The starting design is a nanobody that sits against helices and loops of holo-[acyl-carrier-protein] synthase from a Clostridiales bacterium. All structures and binding outcomes here are computed, not measured.

Target sequence: MFKGGEQLILGIGLDIIETARVESKIENQRFLDRVYTPSEQKYILARKRNGHSAAGIFAAKEAVAKALGTGFGTVRWTEIEIIQDPKGKPCVNLSGAAQQRLEKMGGKHVLVSITHIKDLAAAQAVIDSEAPKK

Starting nanobody: EVQLVESGGGLVQAGGSLRLSCAASGRTDDIEAMGWFRQAPGKERTFVARINWDLGSTYYADSVKGRFTISRDNAKNTVYLQMNSLKPEDTAIYYCAAKVLIPGQPDRVYWGQGTQVTVSS

The two are predicted to dock like this:
Amino acid sequence: MFKGGEQLILGIGLDIIETARVESKIENQRFLDRVYTPSEQKYILARKRNGHSAAGIFAAKEAVAKALGTGFGTVRWTEIEIIQDPKGKPCVNLSGAAQQRLEKMGGKHVLVSITHIKDLAAAQAVIDSEAPKK
Amino acid sequence: EVQLVESGGGLVQAGGSLRLSCAASGRTDDIEAMGWFRQAPGKERTFVARINWDLGSTYYADSVKGRFTISRDNAKNTVYLQMNSLKPEDTAIYYCAAKVLIPGQPDRVYWGQGTQVTVSS
Repeated sequence: MFKGGEQLILGIGLDIIETARVESKIENQRFLDRVYTPSEQKYILARKRNGHSAAGIFAAKEAVAKALGTGFGTVRWTEIEIIQDPKGKPCVNLSGAAQQRLEKMGGKHVLVSITHIKDLAAAQAVIDSEAPKK
Repeated sequence: EVQLVESGGGLVQAGGSLRLSCAASGRTDDIEAMGWFRQAPGKERTFVARINWDLGSTYYADSVKGRFTISRDNAKNTVYLQMNSLKPEDTAIYYCAAKVLIPGQPDRVYWGQGTQVTVSS
């Protein structure tokens, strides 16, 4: 009999946002500080279409929050950091209450995908438990 | 620092609709999100819906998806909950909440007084 430990999907989330809403806010530093980490702000401000990039990152944060099931909880947006690897692939770095929530639910990986079409940014997040090695 | 006043509750037959309103006043500049919770008799308060104040993204509890819609009017600092296809199980006191994020401070959540929604069979 196979032992337990198959990879399990513990949460999923999806968000879609109009890029124009974010574009209208990115010159407001108070908004940026509320939503984005310093590293995310540096990335966003380096983009030609920084409203577009900020919208994708926010949609990813929202998708992750939904996958964590935090609702109106104590998790801050800056505790869900979206980092781009050298190839531009988005990766998730959790901290604080967001990380504690992931651990409490038994999650191992938080995976995210971001896409843009016309005036929308969309993101999907999946939280899984890593199967035990063997 | 933030005061919340709900309205729109009442008695309605199953299958009916109600629209709740919540007006925020006071120090509203730092509101990050507003939302709704409900507390059925003898139960704990549970999440219903919320809306991000700046960007308008929404999130719903599974039990209300497709039936309830949260929306906002930023000019009036007001959030609405449109409740359609109401069921007796939706009977509860509905509380408005506002989440306030001030840099360097702990998160704060402010609550309204609640408004009763009763759905008769």

Numbering runs sequentially along each chain rather than by an antibody scheme. All three CDR loops and part of the framework surround target Phe72. CDR2 also covers a hydrophobic patch around target Phe31 and Phe58, while binder aspartates pair with target arginines. Each step mutates the template, the best design so far.

## Step 1

Binder Lys99 lies against target Phe72 and hydrogen-bonds to the backbone of Gly73 and Val75. What does Lys99Leu do?

Result: The variant is far inferior by the score, with no reliable pose. Leucine's branched, nonpolar side chain may fit poorly beside that polar backbone.

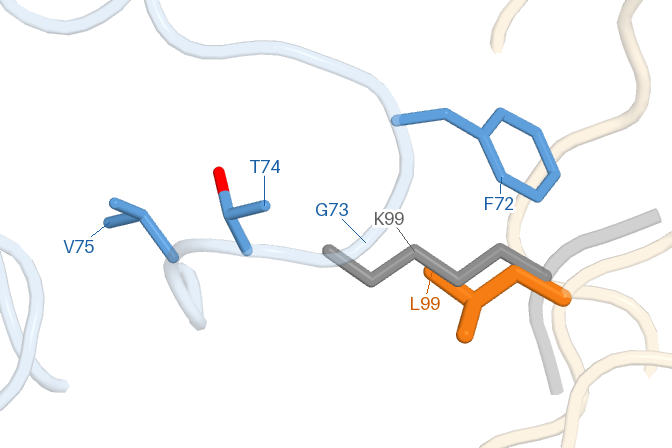
Lys99Leu beside target Phe72, Gly73 and Val75, with the old side chain gray, the new orange and the target blue. Only one of the repeated predictions is pictured each time, with dashes for its possible hydrogen bonds; the text follows the consensus of the predictions, so the two can differ.

## Step 2

Binder Leu55 covers the hydrophobic patch, Ser57 hydrogen-bonds to target Glu62, and Leu101 touches target Arg34. How do Leu55Ile, Ser57Ala and Leu101Lys fare together?

Result: By the score, they are far inferior, and the binder cannot be placed confidently. Losing a hydroxyl or putting lysine near arginine could contribute, but no mutation is isolated.

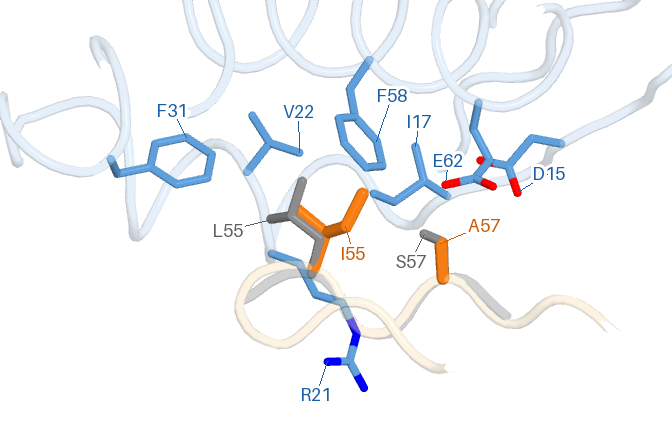
Leu55Ile and Ser57Ala, overlaid on the earlier pose, near target Phe31, Phe58 and Glu62.

## Step 3

Binder Tyr59 rests on target Lys66 and Gly71. What follows from Tyr59His?

Result: This design is far inferior by the score. No dependable pose emerges, so contacts cannot show why.

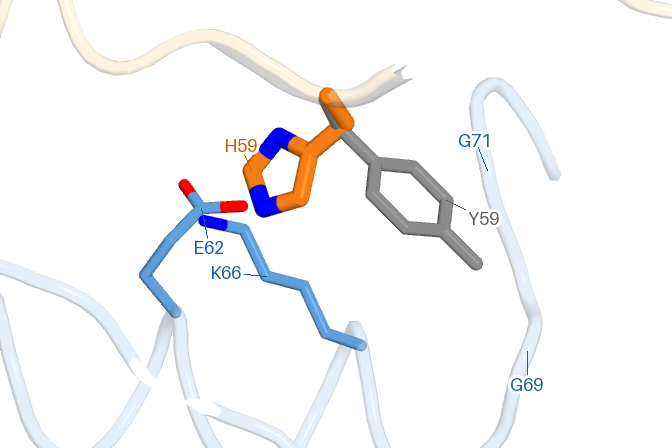
Tyr59His, overlaid on the earlier pose, near target Lys66 and Gly71.

## Step 4

Binder Arg50 forms a salt bridge with target Glu62, hydrogen-bonds to the Gly71 backbone and touches Phe72. How does Arg50Asp compare?

Result: It is far inferior by the score and lacks a convincing pose. The reversed charge probably repels target Glu62.

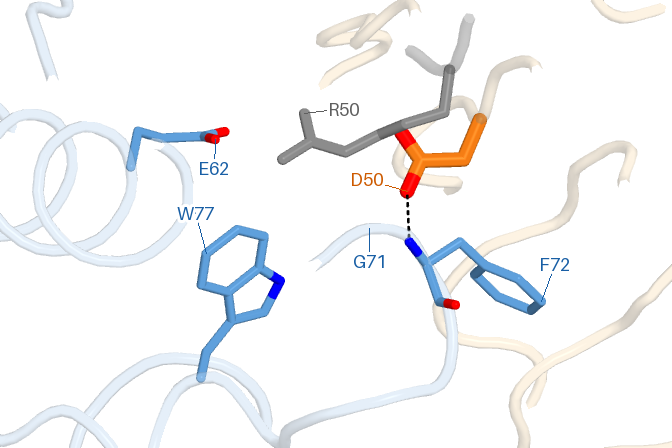
Arg50Asp near target Glu62, Gly71 and Phe72.

## Step 5

Binder Asp54 pairs with target Arg34 and touches Phe31; binder Leu55 covers the patch, and Gly56 grazes target Arg21. What about Asp54Gln, Leu55Phe and Gly56Gln?

Result: The score is about level, so the template stays. Gln54 hydrogen-bonds to target Lys25, Phe55 covers most of the patch, and Gln56 meets target Arg21. These gains may offset contacts lost with target Arg34.

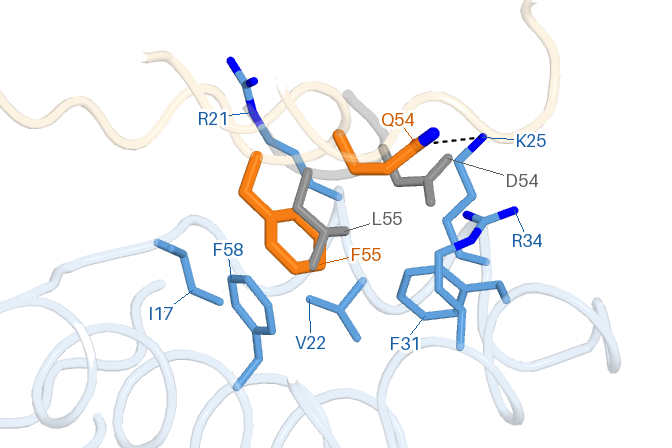
Leu55Phe and Asp54Gln near target Lys25, Phe31, Arg34 and Phe58.

## Step 6

Binder Ala33 contacts target Phe72, which binder Ala98 only brushes; binder Asp29 grazes target Arg34. What comes of Asp29Asn, Ala33Ser and Ala98Thr?

Result: The score hardly moves, and none is kept. All three positions make much the same contacts, and new ones elsewhere, with target Trp77 and Phe58, bring no evident benefit.

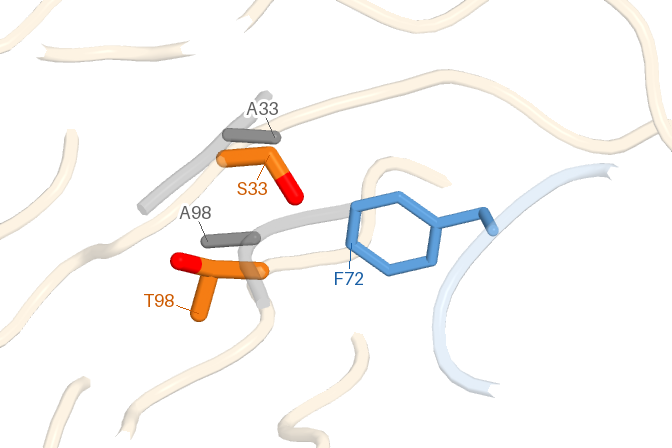
Ala33Ser and Ala98Thr beside target Phe72.

## Step 7

In CDR3, Leu101 leans on target Arg34. How does Leu101Tyr fare?

Result: Superior by the score, it becomes the template. Tyr101 reaches both target Arg34 and Arg76, and the backbone of binder Ile102 gains a hydrogen bond to Arg76, although binder Glu32 leaves Arg34. A broad ring with a polar tip plausibly suits these arginines.

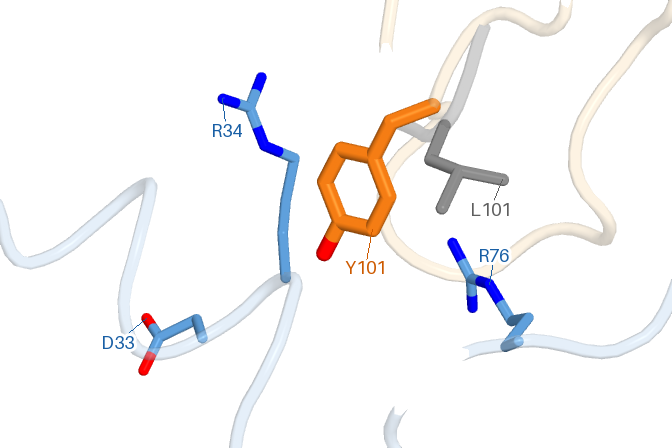
Leu101Tyr near target Asp33, Arg34 and Arg76.

## Step 8

In CDR1, Ala33 touches target Phe72. What does Ala33Glu do?

Result: The variant roughly ties with the template and is set aside. Glu33 still touches that ring, and its charge apparently finds no partner.

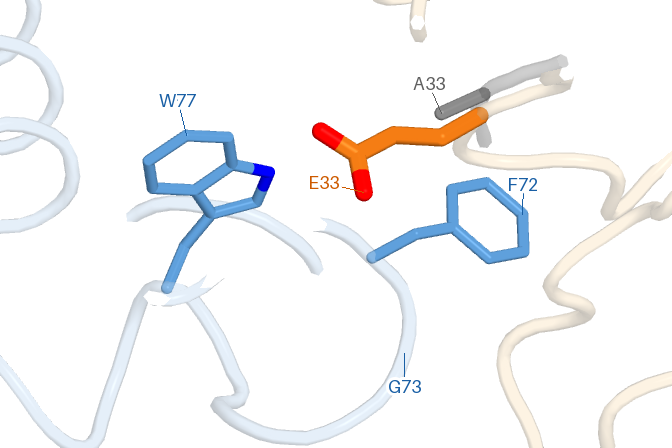
Ala33Glu near target Phe72, Gly73 and Trp77.

## Step 9

Binder Leu55 occupies the patch, Tyr59 meets target Lys66 and Gly71, and binder Pro103 has no consistent contact. What happens with Leu55Phe, Tyr59Thr and Pro103Asp?

Result: The combination is inferior by the score. Phe55 stays on the patch and adds a backbone hydrogen bond to target Arg21, but Thr59 scarcely reaches target Lys66, and Asp103 only skims target Arg30. The contacts do not single out a cause.

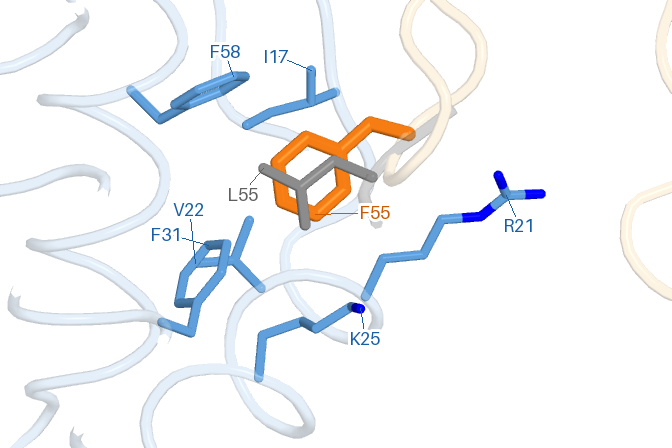
Leu55Phe among target Arg21, Val22, Phe31 and Phe58.

## Step 10

Binder Tyr59 still rests on target Lys66 and Gly71. How does Tyr59His fare on the template carrying Tyr101?

Result: This time the score is essentially unchanged, and the template stands. His59 touches target Lys66, while binder Ser57 loses its bond to target Glu62. The contrast with step 3 suggests that Tyr101 makes the interface more tolerant.

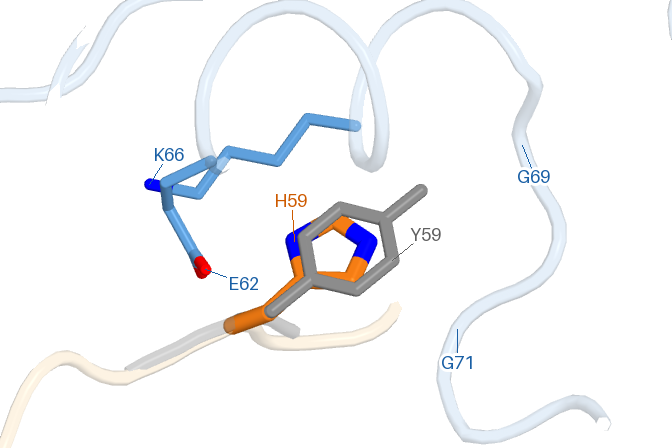
Tyr59His near target Glu62, Lys66 and Gly71.

## Step 11

Binder Asp30 pairs with target Arg30 and Arg34, binder Glu32 hydrogen-bonds to target Trp77, and binder Val109 touches target Phe72. What do Asp30Tyr, Glu32Trp and Val109Phe bring?

Result: They give a far inferior design by the score. The new rings touch target Arg30, Trp77 and Phe72 respectively, but the old polar bonds vanish. Removing two acids from this basic region may be costly, even though binder Asp29 picks up target Arg30.

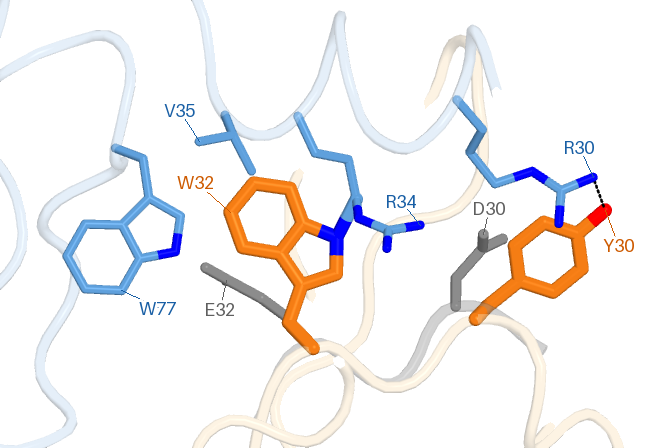
Glu32Trp and Asp30Tyr near target Arg30, Arg34 and Trp77.

## Step 12

Binder Arg50 engages target Glu62, Gly71 and Phe72. What is the effect of Arg50Leu?

Result: Leucine is far inferior by the score, leaving no trustworthy pose. Since a neutral replacement suffers as an acidic one does, arginine's charge and reach probably matter in themselves.

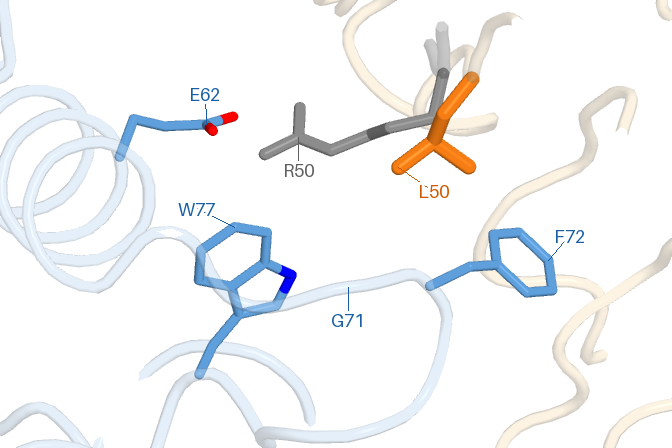
Arg50Leu near target Glu62, Gly71 and Phe72.

## Step 13

Binder Tyr101 lies against target Arg34 and Arg76. How does Tyr101Phe compare?

Result: By the score, it is inferior. Phenylalanine touches both arginines too, so the hydroxyl seems to help in a way the contacts do not explain.

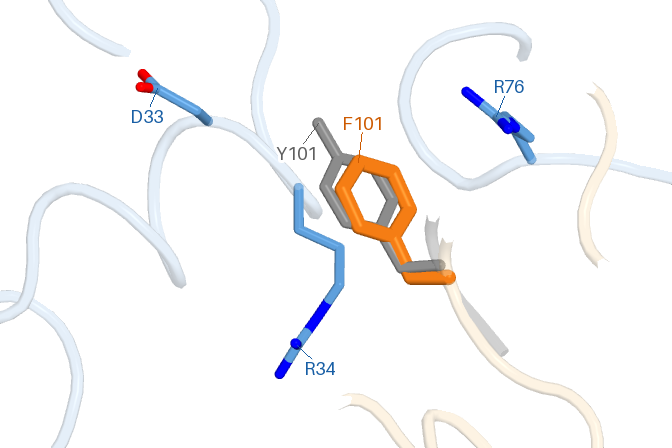
Tyr101Phe near target Asp33, Arg34 and Arg76.

## Step 14

Binder Ala33 touches target Phe72, binder Leu55 the patch, and binder Tyr59 target Lys66 and Gly71. What comes of combining Ala33Glu, Leu55Phe and Tyr59Thr?

Result: The trio is superior by the score and joins the template. Glu33 stays on target Phe72, Phe55 meets target Ile17, Val22, Phe31 and Phe58, and Thr59 grazes target Lys66. Binder Asn52 gains target Phe58 and binder Ser57 bonds to target Asp15, while contacts with target Gly71 fade. CDR2 may settle more favorably, but no single mutation earns the credit.

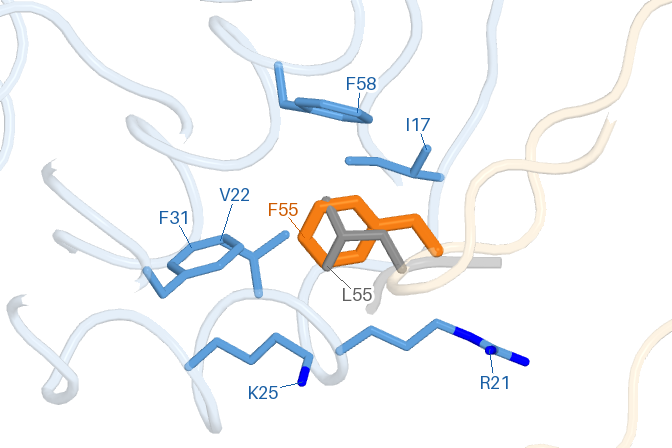
Leu55Phe among target Ile17, Val22, Phe31 and Phe58.

## Step 15

Binder Met34 brushes target Phe72, binder Arg50 pairs with target Glu62, and binder Asn52 touches target Phe58. What about Met34Ala, Arg50Lys and Asn52Thr?

Result: This set proves far inferior by the score. Lys50 contacts target Gly71 and Phe72 without the salt bridge, Thr52 shifts to target Trp77, and Ala34 remains peripheral. The missing bridge fits steps 4 and 12, though the other mutations may contribute.

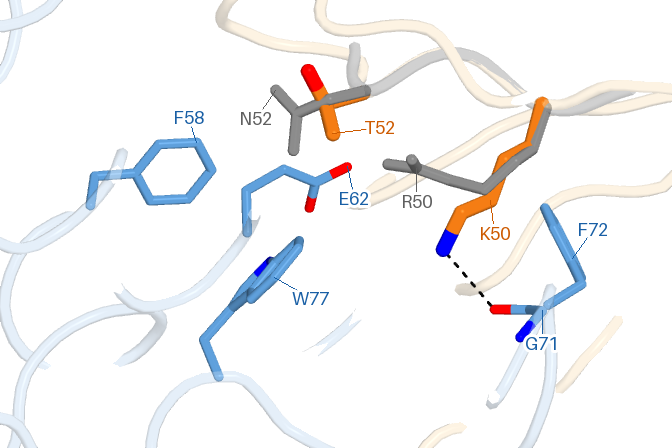
Arg50Lys and Asn52Thr near target Phe58, Glu62, Phe72 and Trp77.

## Step 16

Binder Asp30 pairs with target Arg30, binder Phe55 fills the patch, and Tyr101 spans target Arg34 and Arg76. How do Asp30Ser, Phe55Trp and Tyr101Gly fare?

Result: The score marks them as far inferior. Trp55 still covers the patch, but Ser30 and Gly101 hardly reach the target, and binder Ile102 loses its backbone bond. Losing the salt bridge and tyrosine ring together is a likely cause.

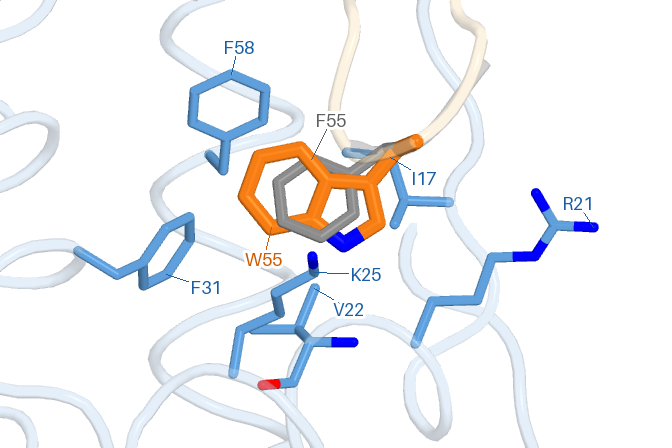
Phe55Trp among target Ile17, Arg21, Phe31 and Phe58.

## Step 17

Binder Lys99 touches target Phe72 and Gly73 and hydrogen-bonds to the Val75 backbone. What does Lys99Ser do?

Result: Serine is superior by the score and is kept. It still touches target Phe72, while binder Glu33 now bonds to the target's Gly73 backbone and binder Glu32 forms a salt bridge with target Arg34. A small polar residue may leave Glu33 room; the leucine of step 1 is bulkier and has no Glu33 alongside.

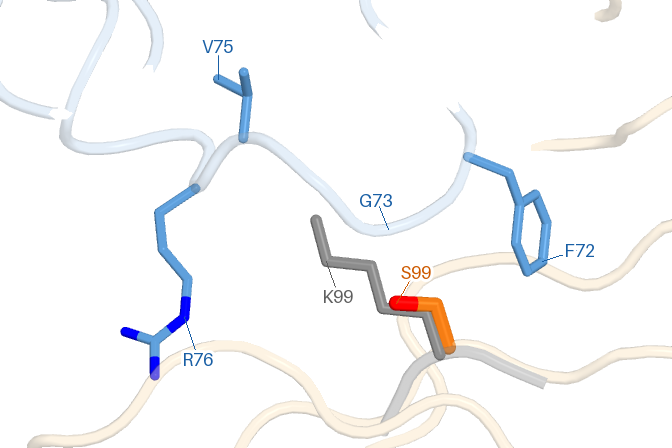
Lys99Ser near target Phe72, Gly73 and Val75.

## The final design

The overall best carries Ala33Glu, Leu55Phe, Tyr59Thr, Lys99Ser and Leu101Tyr. It is far superior to the start by the score, with a confidently predicted interface.

Final sequence: EVQLVESGGGLVQAGGSLRLSCAASGRTDDIEEMGWFRQAPGKERTFVARINWDFGSTTYADSVKGRFTISRDNAKNTVYLQMNSLKPEDTAIYYCAASVYIPGQPDRVYWGQGTQVTVSS

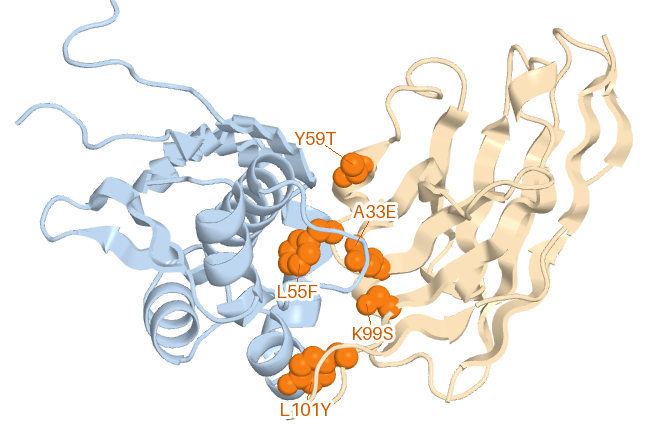
The whole final complex, with the target pale blue, the binder pale orange and side chains that differ from the start as orange spheres.

The predictions favor a binder that surrounds target Phe72, here with positions 33, 37, 50, 97, 99 and 109. Binder position 50 calls for arginine, paired with target Glu62, and position 55 for a hydrophobic side chain, leucine or phenylalanine, on the patch around target Phe31 and Phe58. At binder position 101, tyrosine is preferred over leucine or phenylalanine against target Arg34 and Arg76. Serine is favored at 99, at least alongside Glu33, and acids at binder positions 30, 32, 54 and 107 complement the target's basic residues.

The predictions argue against replacing binder Arg50, putting leucine at 99, or making combined changes that strip away the CDR1 acids or the ring at 101. Position 59 depends on context, so mutations there are best judged on the template that will carry them.